Binder design against a GGDEF domain-containing protein from unclassified Oleiphilus

Target sequence: MPSSKKLAEQNLEHLAVHDHLTGLGNREYFEGQISKALQLSASDDAEYALMSLDLDQFKIINDTCGHVAGDDLLKQVSLVLLRQTKDKDTLARLGADEFGILTYNKDKRQAI

Starting binder, a 64-residue minibinder: SRLVPVDPEPAPGLPGRLYRLRDRLAREVTAAASAATRRSSAPFPRRQGRDAVRLRMSVYRLRN

Backbone model:
Amino acid sequence: MPSSKKLAEQNLEHLAVHDHLTGLGNREYFEGQISKALQLSASDDAEYALMSLDLDQFKIINDTCGHVAGDDLLKQVSLVLLRQTKDKDTLARLGADEFGILTYNKDKRQAI
Amino acid sequence: SRLVPVDPEPAPGLPGRLYRLRDRLAREVTAAASAATRRSSAPFPRRQGRDAVRLRMSVYRLRN
């Protein structure tokens, strides 16, 4: 059945673009979304912005409180990001203690 | 470069939304870090300041 090959391809694509701990996009996915936004900003009038977020002293949490506590904190941060952003925003974990948000406003062409 | 830093300041529009988001994230990340340290029962290095985990944020506009 061709469905098993299609399912395997969908699983590989998910693993290639998502962080396994948080379910957010990974760095490669985030960089691809930035490239798309740069291309779209040439043809639409949307205002795009990028936030890079770092958790200072995250290593200390792992060293002092253990790996499970560190992973739990990363999961809680990802849930906060999901609650505070819109579906159109791109959320990613870019590194061990680094997250990214790509967002935009609707363009200025809508001034009627 | 294609990334232009946005200075933190209260503003309407996209910059204002980003800085309000930062403020909410800082509060909720601090709460999550406190909860994580309480579950571990291990000492957390809070003796040097208010919060051991700090959120650093860099904000850029995409320029084309």

The site combines a target strand, running from E47 to L55, with neighbouring helices. In the starting design, a binder strand pairs with it through backbone hydrogen bonds. The binder's first helix lies across target M51, V77, V80 and Q84, and its second reaches target C65 and D72. Every structure and outcome here comes from computation, not from an assay. Mutations are always in the binder, and each mutant is built on and compared with the running best, initially the starting design.

1. This mutant combines A32F, R54W and L55Y. A32, in the first helix, grazes target L73 and Q76; loop residue R54 makes a backbone hydrogen bond with target D56; and the binder's strand residue L55 rests on target L53. Is it predicted to bind more tightly than the running best? No; predicted binding is far weaker, and the mutant is dropped. The binder cannot be placed reliably on the target. Three bulky aromatic rings may crowd the interface, though none can be blamed individually.

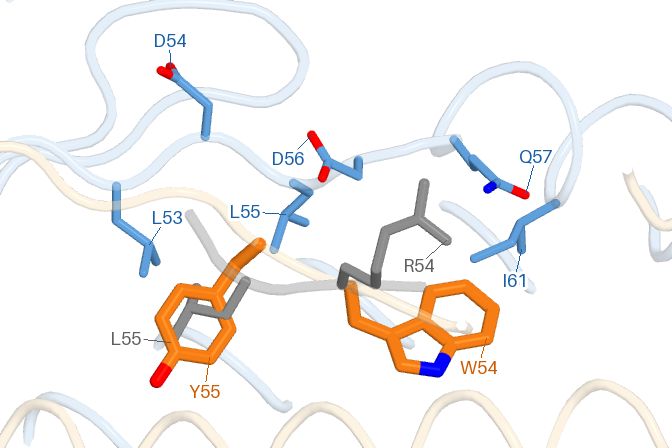
L55Y and R54W near target L53, D54, L55 and D56, with old side chains in gray, new ones in orange and target residues in blue. Only one of the repeated predictions is pictured each time, with dashes for its possible hydrogen bonds; the discussion ignores those that don't recur across predictions.

2. P10E changes a loop proline that has no consistent contact with the target. What is the expected binding outcome? Predicted binding is about the same, so the starting design stays. E10 also remains clear of the target, which likely explains why the added charge matters little.

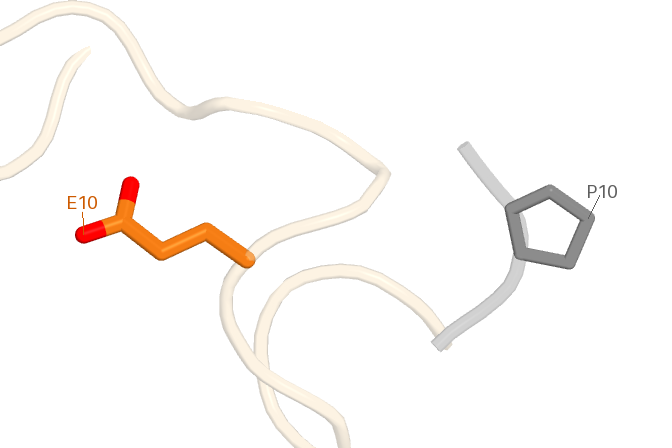
P10E, with the old binder laid onto the new pose and no target residue close enough to draw.

3. P10E now comes with P12D and S40A. Neither loop proline engages the target, while S40, in the second helix, sits against target C65. Is this mutant predicted to bind less well than the running best? No; better binding is predicted, and all three mutations are carried forward. E10 and D12 make no lasting contacts, A40 still meets target C65, and binder L14 gains target Y48, T103 and Y104. Alanine favors helices and may suit the nonpolar cysteine better than serine does, but its effect cannot be separated from the loop changes.

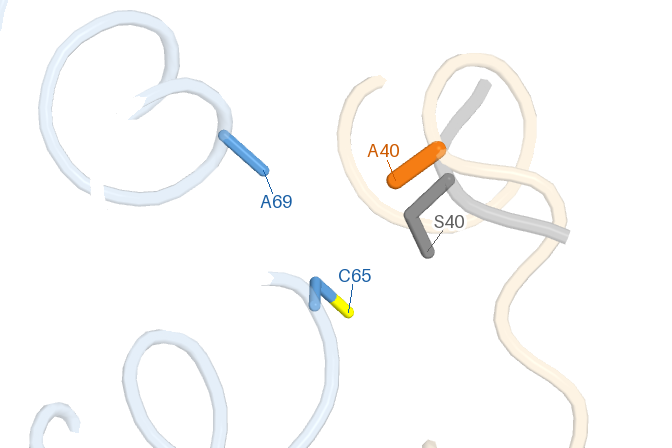
S40A beside target C65 and A69.

4. P15L and R61L are made together. P15, in the first helix, lies against target A49, and strand residue R61 forms a salt bridge with target E47. True or false: the pair weakens predicted binding. True, and it is not kept. L15 loses its hold on the target, L61 only brushes target E47, Y48 and A49, and binder L18 leaves target A49 and L50. Either the loosened helix or the missing salt bridge could be responsible.

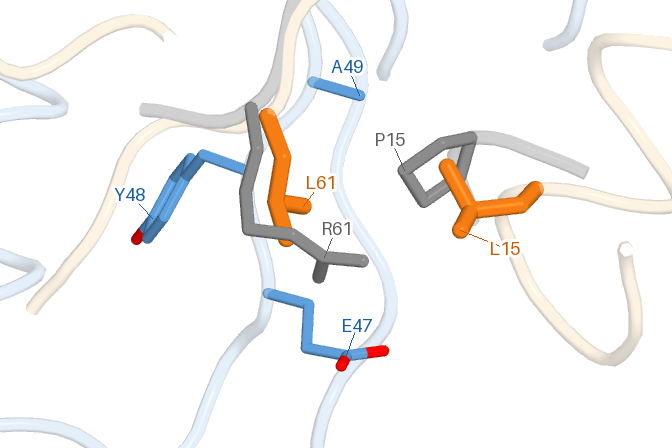
R61L and P15L with target E47, Y48 and A49.

5. Here P15L is paired with S1M. P15 touches target A49, whereas S1, at the binder's N-terminus, is free of the target. Does this mutant bind more tightly than the running best in the prediction? No; it is modelled as much weaker and is set aside. M1 finds target I34 and L38, but L15 scarcely reaches target A49 and binder R2 loses target L38. New hydrophobic contact at the terminus apparently cannot offset the losses.

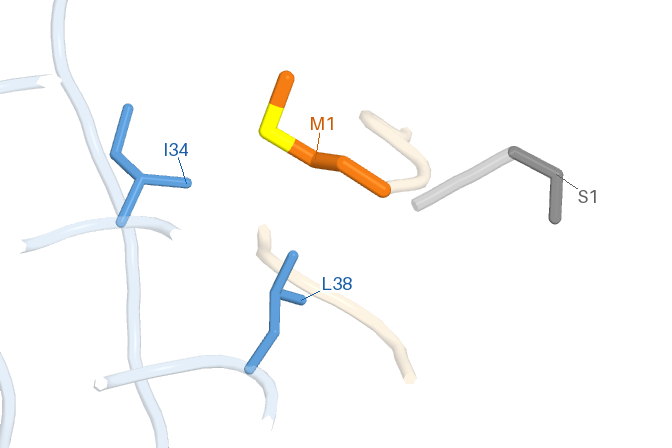
S1M near target I34 and L38, with the old binder laid onto the new pose.

6. The next mutations are P15H and N64L. P15 rests on target A49, and the C-terminal N64 lightly touches target S41 and A42. What outcome is expected? Predicted binding is greatly diminished, leaving the running best in place. L64 settles against target A42, but H15 has no stable partner, and binder L14 loses target Y48, A49 and T103. Histidine may unseat this end of the helix much as leucine seems to, although N64L could contribute.

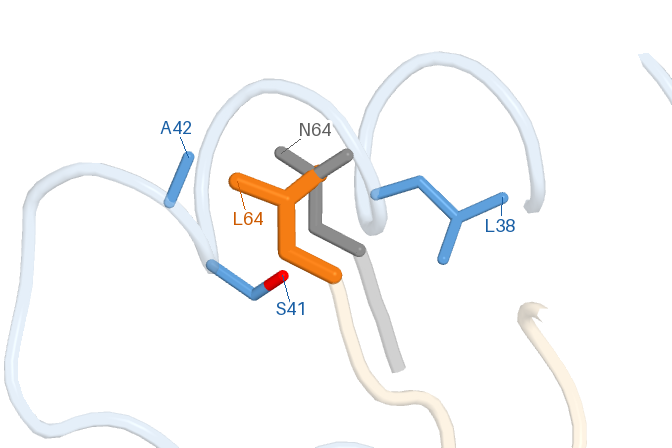
N64L beside target L38, S41 and A42.

7. This mutant carries P15L, Q48E and R61L. P15 contacts target A49, loop residue Q48 has no regular partner, and R61 pairs with target E47. Is it expected to bind less well than the running best? Yes, weaker binding is predicted, and it is discarded. Neither L15 nor E48 holds the target, and L61 just skims target Y48 and A49. The result resembles mutant 4, suggesting that Q48E adds little.

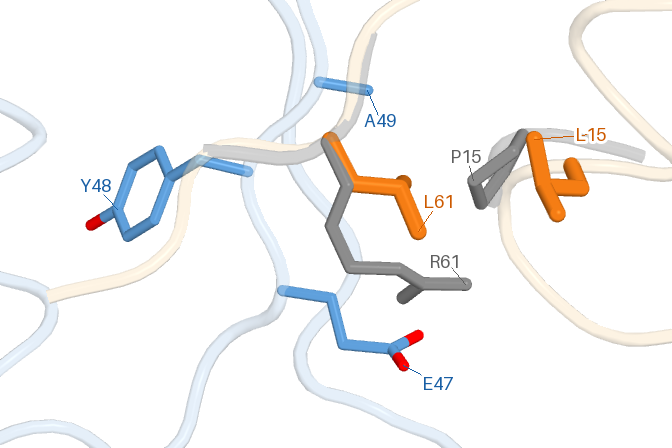
R61L and P15L near target E47, Y48 and A49.

8. A32G is combined with R61L. A32 sits at the edge of contact with target L73 and Q76, and R61 has its salt bridge to target E47. True or false: these mutations make a weaker binder in the prediction. False, it is predicted to be a stronger one and is the new running best. The binder shifts: L61 lies against target E47, G32 grazes target Q76, P15 gains target M51 and T103, and L18 gains target Q84, while L14 gives up target E47, Y48 and A49. Glycine's small size and flexibility may let the helix reseat, but neither mutation is tested alone. The salt bridge at position 61 appears dispensable in this setting.

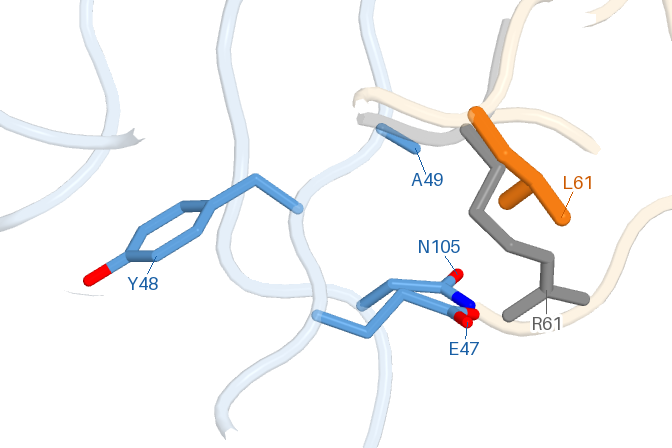
R61L with target E47, Y48, A49 and N105.

9. P15L is made by itself, replacing a proline that now nestles against target M51 and T103. Is the mutant computed to bind more tightly than the running best? No; it is predicted to be far weaker, so proline stays. L15 makes only glancing contact with target A49, the binder moves, and its V29 loses target L73 and Q76. This isolates the substitution. Proline's compact ring and constrained backbone probably seat the helix in a way that leucine cannot.

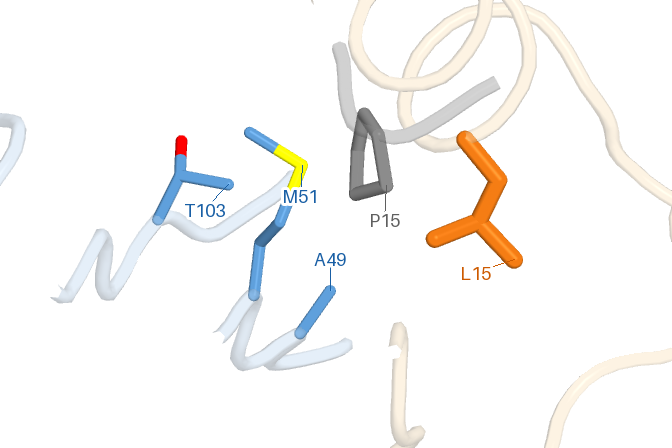
P15L with target A49, M51 and T103.

10. L18D, R56Q and R63T come together. Helix residue L18 leans on target M51 and Q84, strand residue R56 bonds to the backbone of target D54 and touches target D56, and R63 forms a salt bridge with target E47. What is the expected effect on binding? Probably a severe loss, and the mutant is dropped. No dependable binding arrangement emerges. Burying aspartate against methionine is a plausible cause, as is removing two positive charges beside acidic target residues.

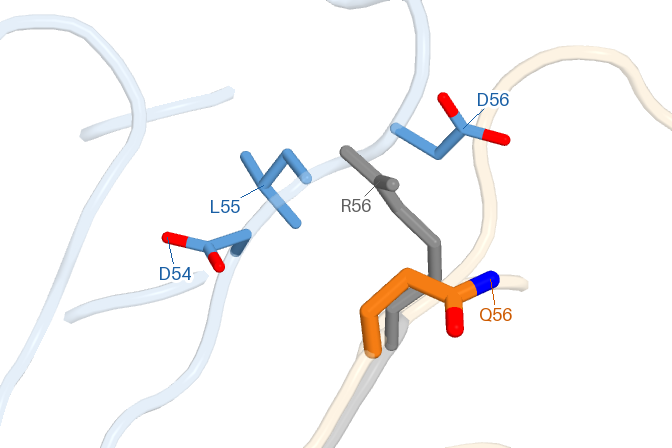
R56Q beside target D54, L55 and D56.

11. This mutant has L18F, R39K and L55V. L18 meets target M51 and Q84, R39 in the second helix makes no persistent contact, and binder L55 rests on the target's own L55. Is its predicted binding poorer than that of the running best? Yes, weaker binding is expected, so nothing is kept. F18 spreads over target A49, M51 and T103, V55 touches target L53, and K39 stays unengaged. The binder shifts, and P15 loses target M51 and T103. The phenyl ring may displace the proline, though the shorter valine could also matter.

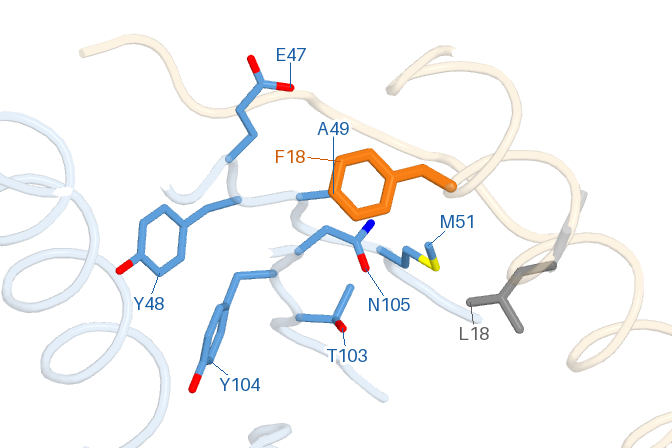
L18F near target A49, M51 and T103, with the old binder laid onto the new pose.

12. A33V and V59M alter a loop alanine that touches target L73 and a strand valine that touches target M51. True or false: they weaken predicted binding. True, by a wide margin, and the running best stands. V33 reaches target I61 as well as L73, and M59 keeps target M51, but binder V29 loses target Q76, V77 and V80. Extra bulk at either position may lever the first helix off that patch.

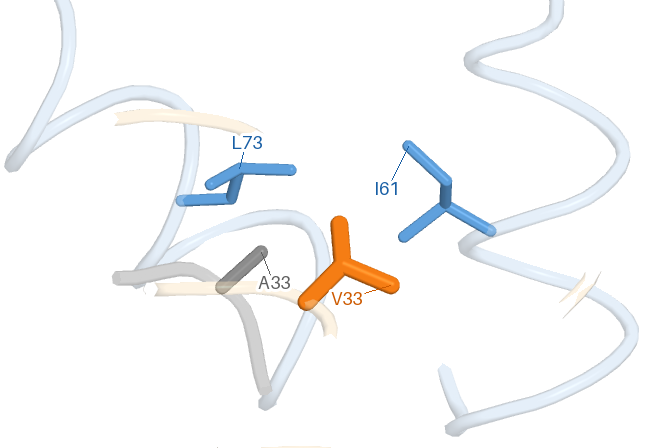
A33V with target I61 and L73, the old binder laid onto the new pose.

13. L62I changes a strand residue that contacts target I34, L38, Y48 and L102 and bonds to the backbone of target Y48. Is tighter binding predicted than for the running best? No, predicted binding is essentially unchanged, and leucine stays. I62 keeps target L38, Y48 and the backbone bond, exchanging target I34 and L102 for A37. This hydrophobic pocket seems tolerant of a different branching pattern.

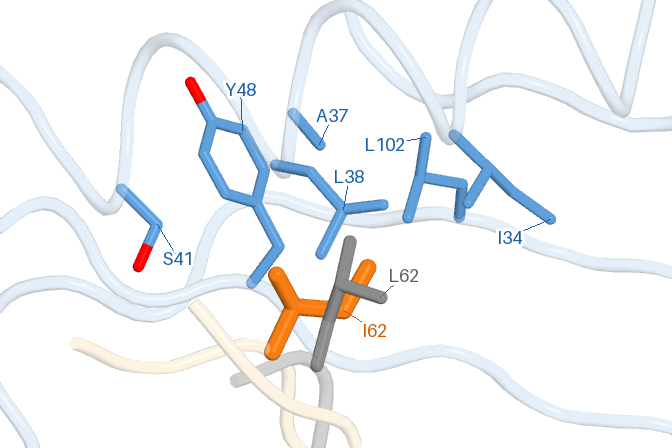
L62I among target I34, A37, L38, S41, Y48 and L102.

14. L62F puts an aromatic ring in place of the same leucine, amid target I34, L38, Y48 and L102. What binding outcome is expected? Predicted binding hardly changes, so it is not adopted. F62 retains those partners and the backbone bond, adding target A37, S41 and A49. The pocket appears to have room for the ring, yet the broader contact brings no clear predicted benefit.

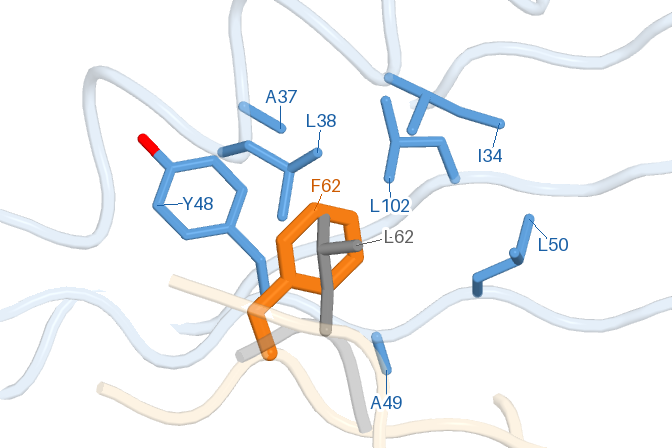
L62F among target I34, A37, L38, Y48, A49, L50 and L102.

15. S41V replaces a serine in the binder's second helix that has no settled contact with the target. Is the mutant predicted to bind less well than the running best? No; better binding is expected, and it becomes the running best. V41 only skims target I61, C65 and L73. Nearby, binder G32 gains a hydrogen bond to target Q76 and binder S34 gains hydrogen bonds to target D72, while V29 and A33 loosen from target L73. Valine probably suits these nonpolar surroundings and may help indirectly by positioning the loop between the helices.

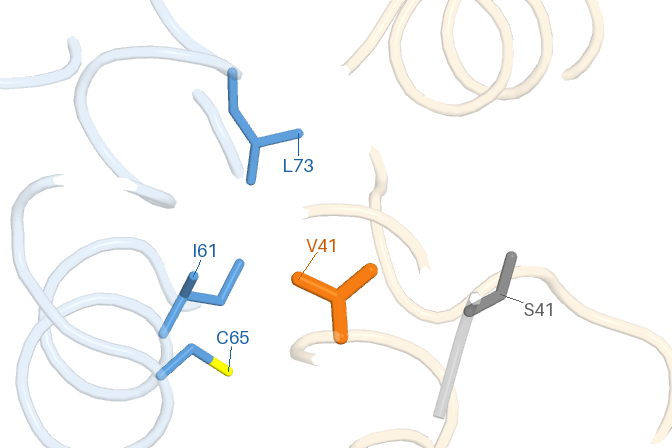
S41V near target I61, C65 and L73, with the old binder laid onto the new pose.

16. S1M, P15L and Q48E are combined. S1 and Q48 make no regular target contacts, and P15 sits against target M51 and T103. True or false: this mutant is a weaker binder in the prediction. True, it is computed to be much weaker and is rejected. M1 brushes target L38, L15 brushes target A49, and E48 stays free. Binder L18 and L25 both lose target Q84. Given mutant 9, losing the proline is the likeliest cause.

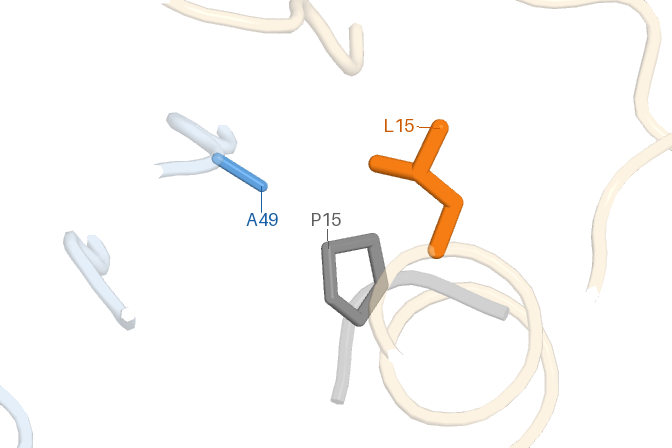
P15L near target A49, with the old binder laid onto the new pose.

17. This mutant brings A33S, R47D and L61Y. A33 grazes target D72, L73 and Q76, loop residue R47 has no steady partner, and L61 lies on target E47 and A49. Is it modelled to bind more tightly than the running best? No, predicted binding is essentially unchanged, and the mutations are left behind. Each new residue repeats its predecessor's contacts or lack of them. Serine is probably small enough for position 33, and position 61 seems open enough for a ring.

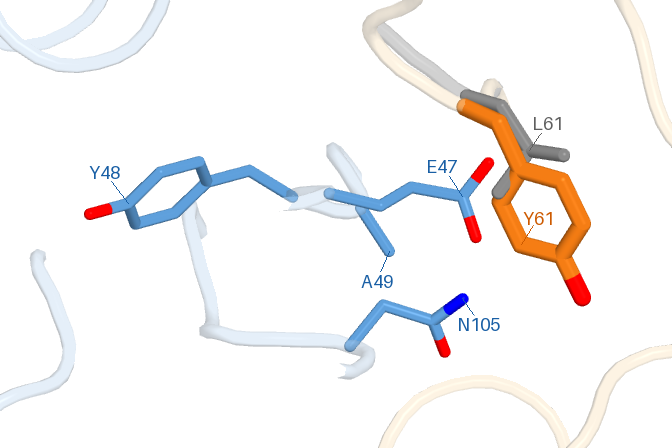
L61Y beside target E47, Y48, A49 and N105.

18. R56K and V59T both fall in the strand. R56 forms salt bridges with target D54 and D56 and a backbone bond with target D54, while V59 touches target M51. What is the expected outcome? Predicted binding barely shifts, so the running best remains. K56 keeps the backbone bond and contact with target D56 but loses the salt bridges, and T59 still meets target M51. Preserved strand pairing, and threonine's valine-like shape, may explain the tolerance.

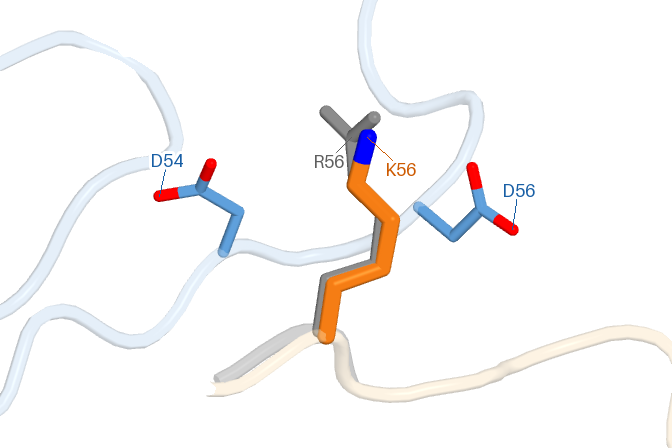
R56K with target D54 and D56.

19. V29I, R47D and V53L are made together. Helix residue V29 covers target Q76, V77 and V80, R47 is unengaged, and loop residue V53 touches target L73. Is poorer binding expected than for the running best? Yes, weaker binding is predicted, and the mutant is not kept. I29 has the same partners and D47 has none, but L53 turns to target L55, and the binder's own L55 loses that contact. R47D was tolerated in mutant 17, so crowding by one of the enlarged side chains seems more likely.

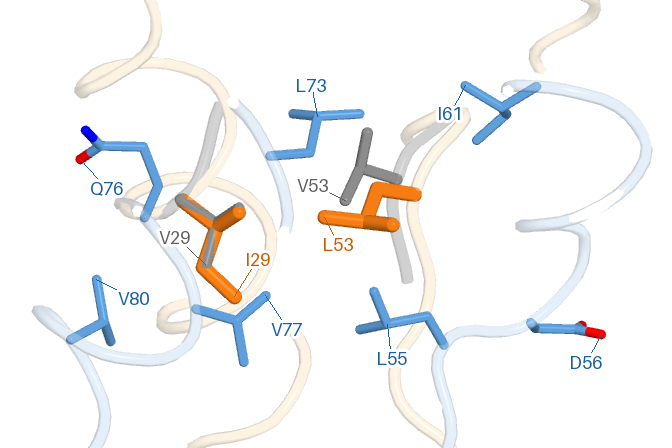
V29I and V53L with target L55, D56, I61, L73, Q76, V77 and V80.

The best design overall is mutant 15, which carries P10E, P12D, A32G, S40A, S41V and R61L. Its modelled interface is confident, and its predicted binding is far better than that of the starting design.

Final sequence: SRLVPVDPEEADGLPGRLYRLRDRLAREVTAGASAATRRAVAPFPRRQGRDAVRLRMSVYLLRN

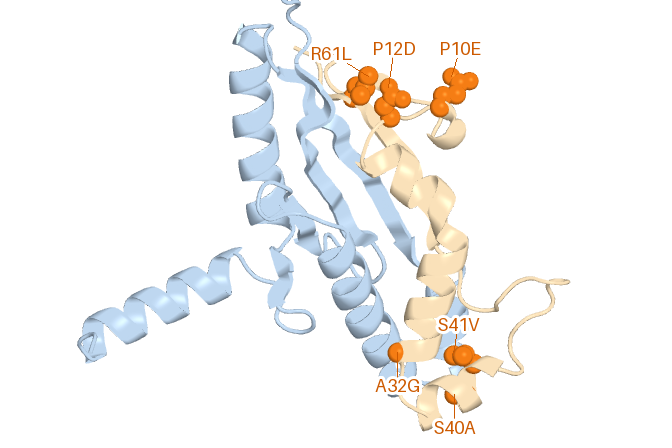
The whole final complex, with the target in pale blue, the binder in pale orange and side chains that differ from the start as orange spheres.

The predictions favor a binder that pairs with the target's strand, using the backbones of binder positions 54, 56, 58, 60 and 62 against target D56, D54, S52, L50 and Y48. Binder R54, R56 and R63 complement the target's acidic D54, D56 and E47, although lysine is tolerated at 56. Position 62 accepts leucine, isoleucine or phenylalanine, position 61 can be leucine or tyrosine, and position 59 can be valine or threonine.

In the first helix, the predictions favor proline at 15 against target M51 and T103, with the aliphatic L18, L25 and V29 covering target M51, Q84, V80 and V77. Beyond it, they favor small residues at 32 and 33, hydrogen bonds from binder S34 and T37 to target D72, and modest nonpolar side chains at 40 and 41 near target C65. The clearest thing to avoid is replacing P15. Charge at 18 and added nonpolar or aromatic bulk at 18, 29, 32, 33, 53, 54, 55 or 59 also appear only in mutants with weaker predicted binding, though always alongside other mutations, so those warnings are less certain.